Scientist: The binder covers a mostly helical surface of a DUF1819 family protein from Burkholderiaceae, along with a neighbouring loop.

The target sequence is MLGRVAVGVYNAEISAGSLLIPESRRIATLLLSHPSDEQWEAALNDENLLQKKPATARRQARLIRKRLETLDDEGLQLVAGGDSELCRQVLLAAAMRHSRLLSDFIRDVYAADLRRLEHTLNHRQWDGFLAECEHRDETVAQWAVSTREKLFQVIVRILFEAKYLDSTRQRGLTPPLAHPRAKAYLRQLGDLETLERLELLA

The starting 74-residue minibinder is MSDEEYRAYLARLFVLAAQDAVEKYVEETGRPASSISVQAIIDHFKEWGYDLASDMSDEEIEALAERYVRENLQ

Folding the sequences together gives this model.
């Protein structure tokens, strides 16, 4: 207790990219083959799996792999081979499992807005959300202004790609129905918290 | 958000993305900030901003990048 190093509840890792849906399908397919480190590097570098410049590819692939490693092979199969709605929702779930920041934002801001019958997501809610995060994790106070703004932009983009927002500009709340197979998967995985947040329990 | 407010917001995001681009450039290359090209800043903003960059014309983006270099990196 006293003398414990403050380990952050939150990190800014999602600033490296959005949901990256096509890239995530390709990486999920690769991960299902259980690649060696050499096979992984060859796919990214020699084969240019993500079809990006090298620095971008490494950054995005690292983020995607961390998200997908919160899943098992069944989850990877849903990402790699599922229809676009199923893939999108399983990727959002993986992103929430990887990022406490994203998961708490969906609970504390998005779902709360729905309960208040709000029509849009506004930037003032982000400022308030980060202030609450600082109470939970003081290291959040150390994030640069550029990091804070990038994180908001990325969260908005993630929610837009997941169909939770109708645009990144107007940010109208458009909650989708949770896909039955995504729900069944999270239930089988035993992650009821992520399931609840995916469903927004509307 | 009005078009005017949105355009001001995009310009602010551009400045933040340009600062990030310069910071990463110096860290990765060890070269002085003033040696970054206008095109490198533009490319970084387009990647950093995702489809927000598509809400701006190429001319607007180039003008912002040239202004940033002139005002901050000279």
């Amino acid at each position: 207790m006293l003398g414990r190093v403050a380990v952050g509840v939150y990190n800014a890792e999602i600033s490296a990219g959005s949901l990256l849906i096509p890239e995530s399908r390709r990486i999920a397919t690769l991960l299902l083959s259980h690649p060696s480190d050499e096979q992984w590097e060859a796919a990214l570098n020699d084969e240019n799996l993500l079809q990006k410049k090298p620095a971008t590819a490494r950054r995005q692939a690292r983020l995607i792999r961390k998200r997908l490693e919160t899943l098992d092979d069944e989850g990877l199969q849903l990402v790699a081979g599922g229809d676009s709605e199923l893939c999108r929702q399983v990727l959002l779930a993986a992103a929430m499992r990887h990022s406490r920041l994203l998961s708490d934002f969906i609970r504390d801001v998005y779902a709360a807005d729905l309960r208040r019958l709000e029509h849009t997501l506004n930037h003032r809610q982000w400022d308030g959300f980060l202030a609450e995060c600082e109470h939970r994790d003081e290291t959040v106070a150390q994030w640069a202004v550029s990091t804070r703004e990038k994180l908001f932009q990325v969260i908005v983009r993630i929610l837009f790609e997941a169909k939770y927002l109708d645009s990144t500009r107007q940010r109208g709340l458009t909650p989708p129905l949770a896909h039955p197979r995504a729900k069944a998967y999270l239930r089988q995985l035993g992650d009821l918290e992520t399931l609840e947040r995916l469903e927004l329990l509307a | 958000m009005s078009d005017e407010e949105y355009r001001a917001y995009l310009a602010r995001l551009f400045v933040l993305a340009a600062q990030d681009a310069v910071e990463k450039y110096v860290e990765e290359t060890g070269r002085p900030a003033s040696s970054i090209s206008v095109q490198a800043i533009i490319d970084h903003f387009k990647e950093w901003g995702y489809d927000l960059a598509s809400d701006m014309s190429d001319e607007e983006i180039e003008a912002l990048a040239e202004r940033y270099v002139r005002e901050n990196l000279q």

How are its mutants compared?

Colleague: Each is set against the incumbent, the best design so far. The structures, and every verdict on whether binding rises, falls or holds, come from computation rather than measurement.

Scientist: What about D3S? The binder's Asp3, in helix 1, forms a salt bridge with the target's Arg169.

Colleague: Predicted affinity is lower, and the mutant has no reliable placement on the target. Serine is short and neutral, so it probably cannot replace that charge pair.

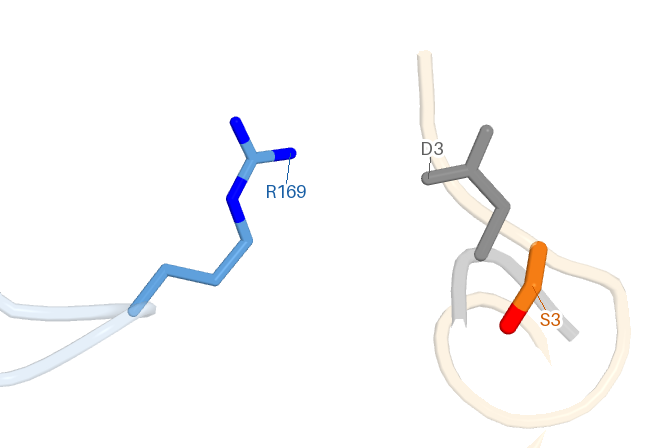
D3S beside Arg169, with the old side chain gray, the new one orange and target residues blue. Here and below, any dashes link polar atoms that lie close in one sampled model; the discussion ignores those that don't recur across predictions.

Scientist: And M1V? The binder's first residue only grazes the target's Arg169.

Colleague: It lowers predicted affinity and leaves the binding mode uncertain. So faint a contact doesn't explain the loss.

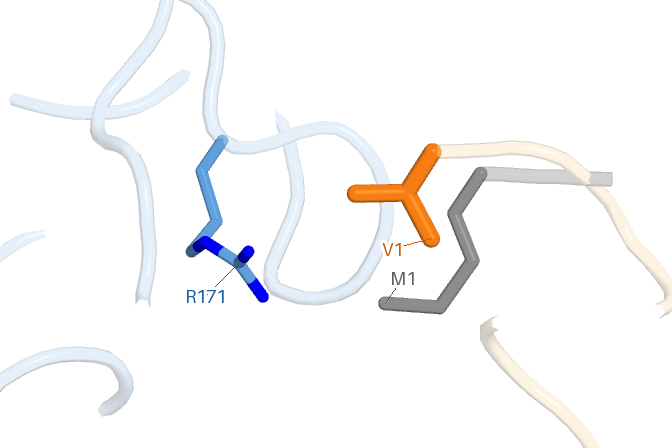
M1V shown with the target's Arg171.

Scientist: Take Y6D/R12K/E47Q/D51S. The binder's Tyr6 rests on the target's Arg169, Glu47 hydrogen-bonds to its Thr56, and Asp51 pairs with its Arg157. Arg12 has no steady partner.

Colleague: Predicted affinity falls, with no dependable pose. Removing an aromatic ring and two acids from a basic surface may be costly, but their shares cannot be separated.

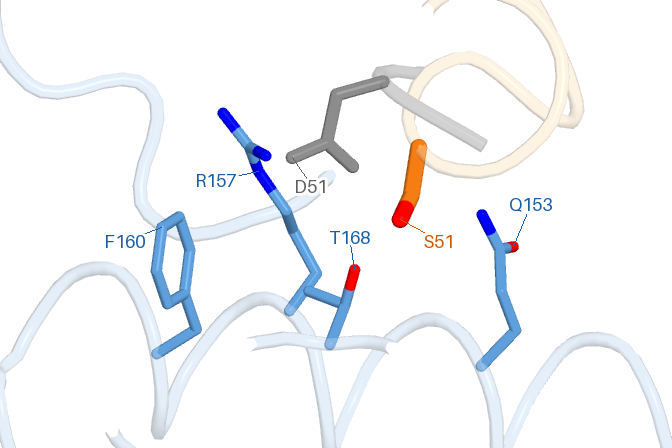
D51S laid onto the earlier pose, with the target's Gln153, Arg157, Phe160 and Thr168.

Scientist: M1Y/R12H/L16H/D51Q revisits three of those positions and changes Leu16, which lies in helix 1 against the target's Ser146 and Glu149. What happens?

Colleague: This mutant has lower predicted affinity and no clear docking arrangement. Histidine makes a greasy contact more polar and glutamine removes a charge, though any of the four mutations could be responsible.

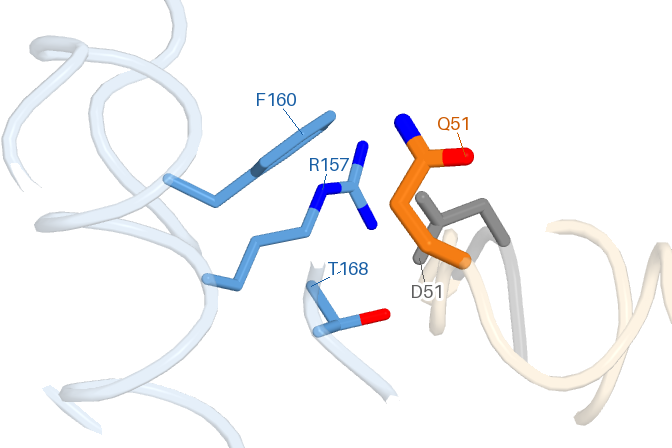
D51Q with the target's Arg157, Phe160 and Thr168.

Scientist: How does R12H/L16F/E47R/D51E fare? It alters the binder's unpartnered Arg12 and its contacts with the target's Ser146, Glu149, Thr56 and Arg157.

Colleague: Lower in predicted affinity, with the pose unresolved. Position 51 stays acidic, which is not enough here. Extra bulk at 16 or the charge reversal at 47 might contribute.

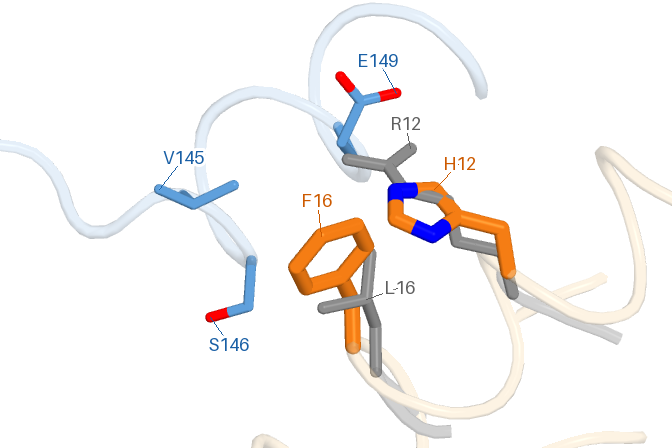
L16F and R12H with the target's Val145, Ser146 and Glu149.

Scientist: What of L52N? Leu52, in the binder's helix 3, brushes the target's Gln153 and Thr168.

Colleague: Predicted affinity drops, and no trustworthy complex emerges. Leucine's nonpolar bulk may support the interface or the binder's own fold in a way asparagine cannot.

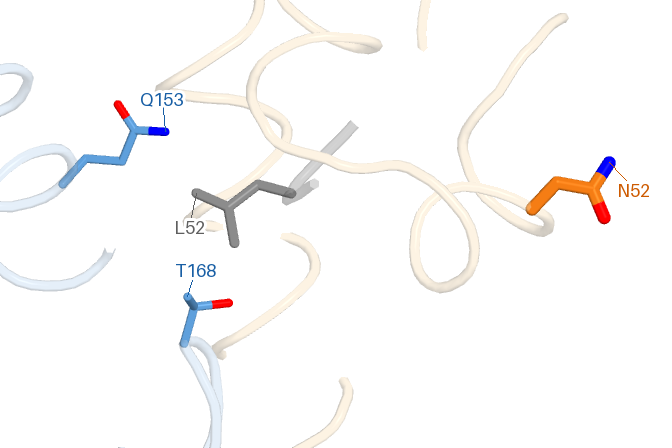
L52N laid onto the earlier pose, with the target's Gln153 and Thr168.

Scientist: Now W48G. Trp48, in the binder's helix 2, lies against the target's Lys150.

Colleague: The prediction is lower affinity, without a settled pose. Glycine probably gives up the broad ring surface that suits lysine's hydrocarbon stem, and it can loosen a helix too.

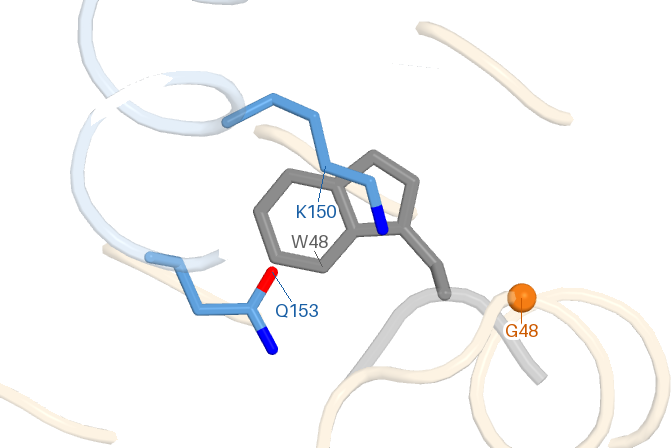
W48G laid onto the earlier pose, with the target's Lys150 and Gln153.

Scientist: And E27R, in the binder's helix 1? Glu27 makes no lasting contact with the target.

Colleague: Predicted affinity is higher, so this becomes the incumbent. Arg27 has no steady target partner either, and the binder's Leu16 loses its contact with the target's Ser146. The contacts don't account for the gain, which may arise within the binder.

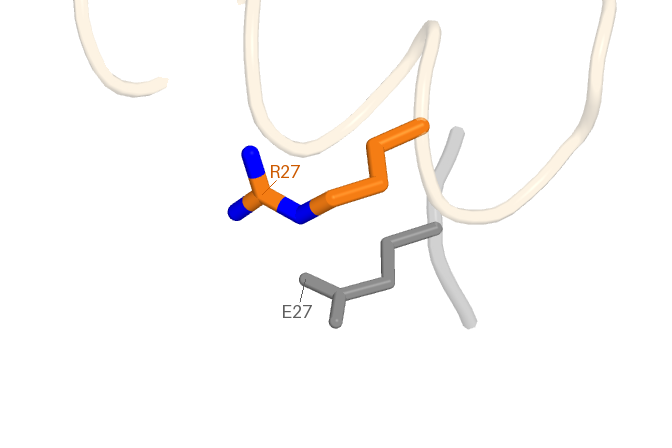
E27R, with no target residue close enough to draw.

Scientist: With Arg27 in place, what does D20N do? The binder's Asp20 lightly touches the target's Ser146.

Colleague: It gives lower predicted affinity and an uncertain pose. Asparagine is nearly the same size, so the carboxylate may matter, perhaps as a better hydrogen-bond acceptor for serine.

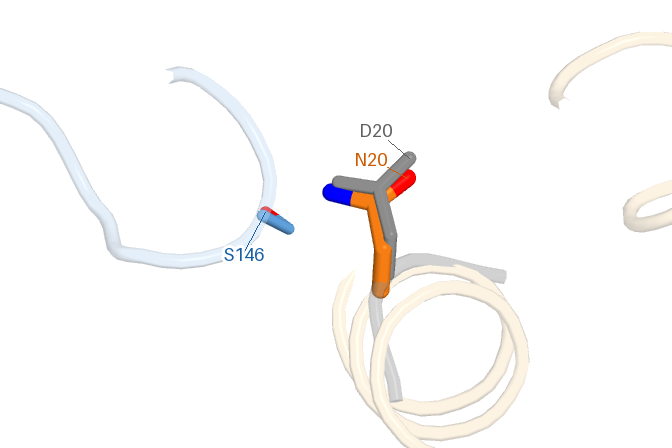
D20N with the target's Ser146.

Scientist: Consider D20E/E47L. Besides Asp20's light contact, this affects Glu47 in helix 2, which in the incumbent forms a salt bridge with the target's Arg59.

Colleague: Predicted affinity is lower, and the binder cannot be placed reliably. Leucine offers arginine no charge, while glutamate at 20 may reach too far. Either could explain it.

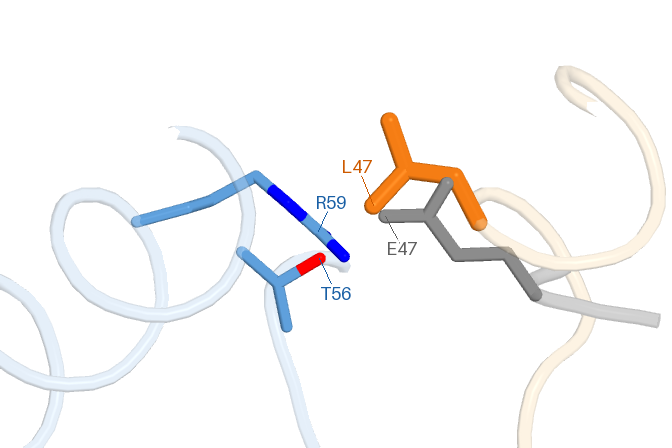
E47L with the target's Thr56 and Arg59.

Scientist: What about D51Y? The binder's Asp51, in helix 3, sits against the target's Arg157 and Thr168 and is salt-bridged to the arginine.

Colleague: Predicted affinity is about the same, and the incumbent stays. Tyr51 lies against the target's Gln153 and Arg157 and hydrogen-bonds to the backbone of its Val154, while the binder's Glu47 gains packing against Arg59. These contacts seem to offset the lost salt bridge.

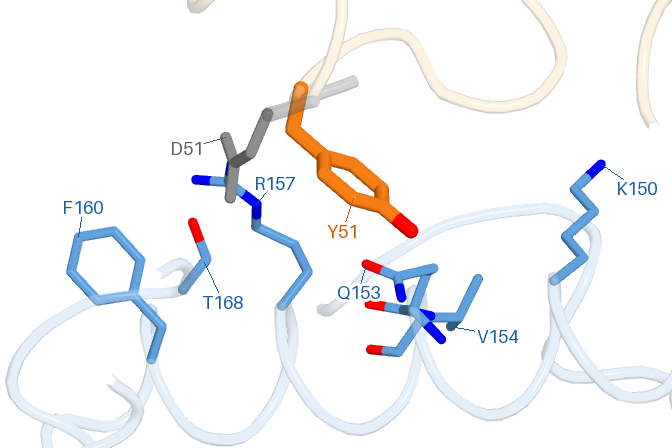
D51Y with the target's Lys150, Gln153, Val154, Arg157, Phe160 and Thr168.

Scientist: And G49E? Gly49, in the loop after the binder's helix 2, just reaches the target's Lys150.

Colleague: Predicted affinity goes down, with no convincing pose. An acid near lysine sounds attractive, but the turn may need backbone angles that glycine adopts most easily.

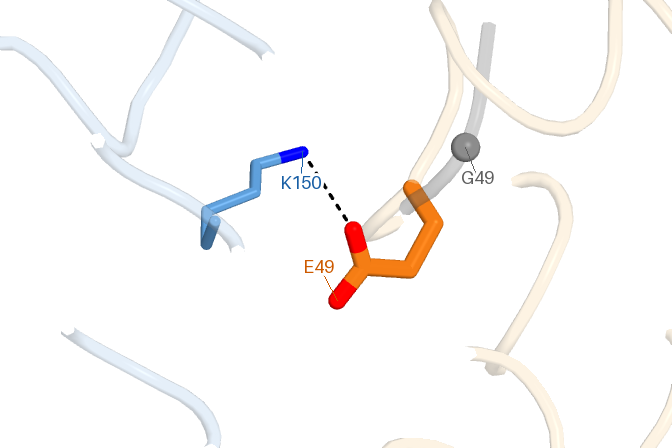
G49E with the target's Lys150.

Scientist: Next is E47K/L52F. The binder's Glu47 pairs with the target's Arg59, and Leu52 now nestles against its Gln153.

Colleague: Predicted affinity is far lower, and the binding mode is undefined. Lysine would put like charges together, and phenylalanine may crowd its site, but neither is tested alone.

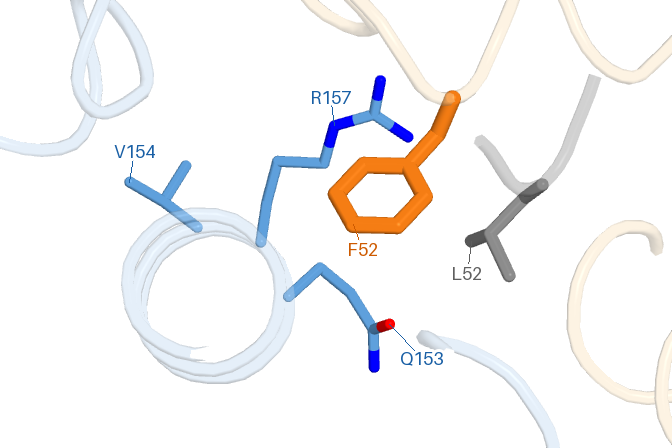
L52F with the target's Gln153, Val154 and Arg157.

Scientist: How about Y9E? Tyr9, in the binder's helix 1, leans on the target's His123 and hydrogen-bonds to its Gln153.

Colleague: Predicted affinity is essentially unchanged, so Tyr9 is kept. Glu9 forms a salt bridge with the target's Arg171 instead. The binder's Arg12 also pairs with the target's Glu149, and Met1 gains a backbone hydrogen bond to its Gln170. It looks like an even trade.

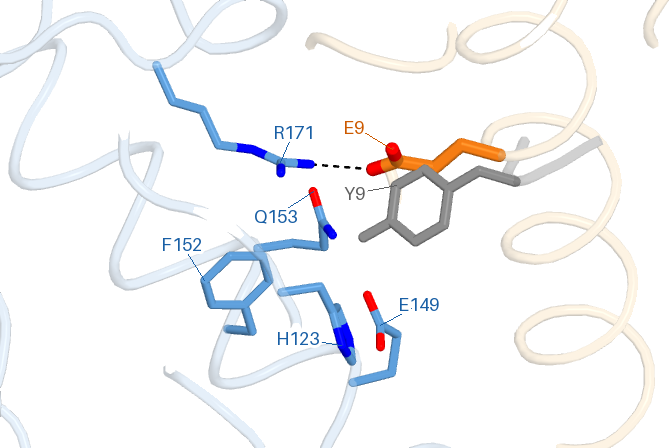
Y9E with the target's His123, Glu149, Phe152, Gln153 and Arg171.

Scientist: What does Y50P do? Tyr50, at the start of the binder's helix 3, skims the target's Ala16, Gly17 and Ser18.

Colleague: It raises predicted affinity and joins E27R in the incumbent. Pro50 has no steady target contact, but the binder's Trp48 gains one with the target's Ser146. Proline often suits the start of a helix and may steady the neighbouring turn.

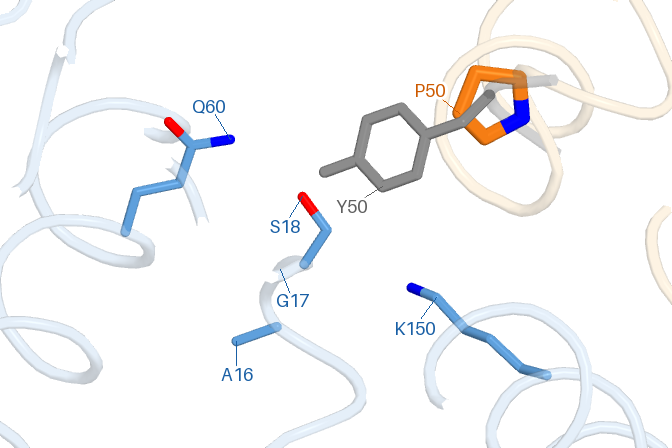
Y50P with the target's Ala16, Gly17, Ser18, Gln60 and Lys150.

Scientist: Take Y9V/L13I/D51A/L52V. The binder's Tyr9 meets the target's His123 and Gln153, Leu13 its Glu149, Asp51 its Arg157 and Thr168, and Leu52 its Gln153.

Colleague: The mutant is far lower in predicted affinity and lacks a credible pose. Three side chains shrink and another changes its branching, probably thinning the interface across two helices. No single mutation can be blamed.

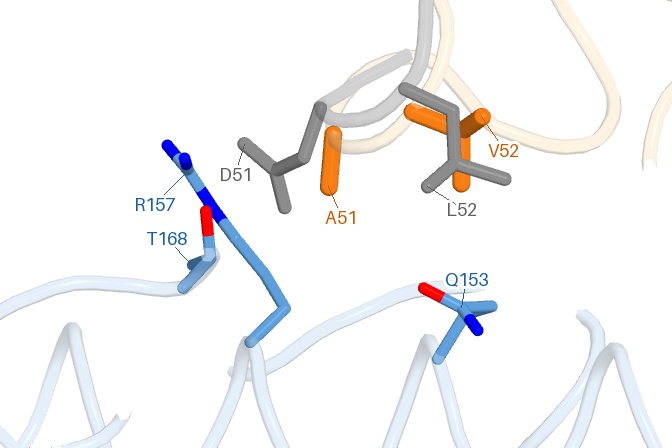
D51A and L52V laid onto the earlier pose, with the target's Gln153, Arg157 and Thr168.

Scientist: And V15G/Q19G/S57T/V69I? The first two are in the binder's helix 1, the third in a loop and the fourth in helix 4. None of the old residues touches the target steadily.

Colleague: Predicted affinity is higher, and all four are carried forward. The new residues make no steady target contacts either, so the cause is unclear, especially as glycine usually weakens helices.

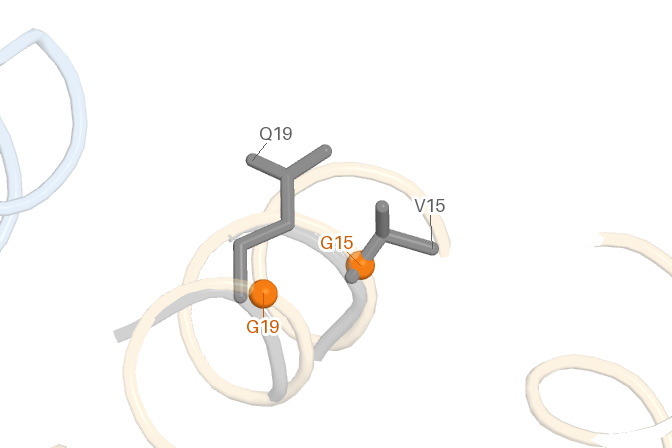
V15G and Q19G, with no target residue close enough to draw.

Scientist: What about H44F/E47D, in the binder's helix 2? His44 has no regular target partner, and Glu47 is salt-bridged to the target's Arg59.

Colleague: Higher predicted affinity makes this the incumbent. Asp47 keeps the salt bridge on a shorter side chain, while Phe44 has no steady target contact. A less mobile charge pair or better internal packing could contribute, but the credit belongs to the two together.

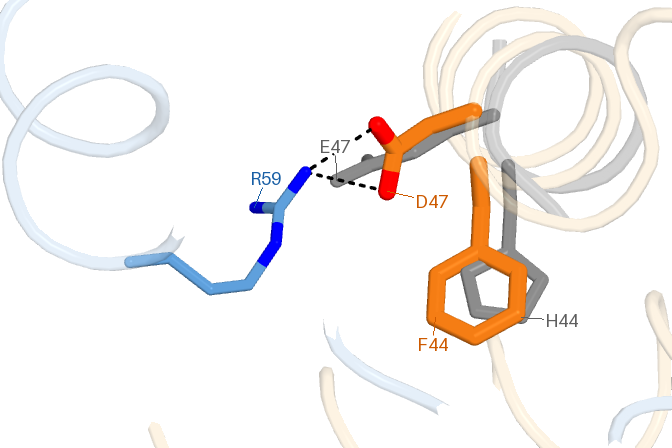
E47D and H44F with the target's Arg59.

Scientist: Which design is best overall?

Colleague: That one, carrying V15G/Q19G/E27R/H44F/E47D/Y50P/S57T/V69I. Its predicted affinity is far higher than the starting design's, and its interface is modelled with confidence.

Its sequence is MSDEEYRAYLARLFGLAAGDAVEKYVRETGRPASSISVQAIIDFFKDWGPDLASDMTDEEIEALAERYIRENLQ

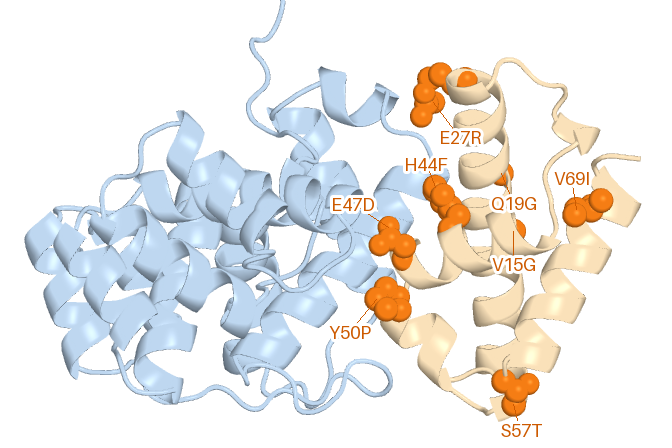
The final complex, with the target pale blue, the binder pale orange and side chains that differ from the start as orange spheres.

Scientist: So what does this target want from a binder?

Colleague: The predictions favor acids facing its arginines: the binder's Asp3 at Arg169, Asp47 at Arg59 and Asp51 at Arg157. The binder's Asp20 hydrogen-bonds to the target's Ser146, and its Arg12 pairs with Glu149.

They also favor substantial side chains for packing. The binder's Tyr6 covers the target's Arg169, Tyr9 meets His123 and Gln153, Leu13 and Leu16 lie by Glu149, Trp48 covers Glu149 and Lys150, and Leu52 rests on Gln153. Tyrosine at 51 or glutamate at 9 is tolerated, apparently because each finds replacement contacts. At the start of helix 3, proline is preferred to tyrosine, one of several gains involving positions with little direct contact.

The predictions argue against neutralizing the binder's Asp3 or Asp20, stripping Trp48, making Leu52 polar, or swapping Met1 for valine or Gly49 for glutamate. Losing the acid at 47 or shrinking several contact residues at once also looks unfavorable, though that evidence comes only from combined mutations.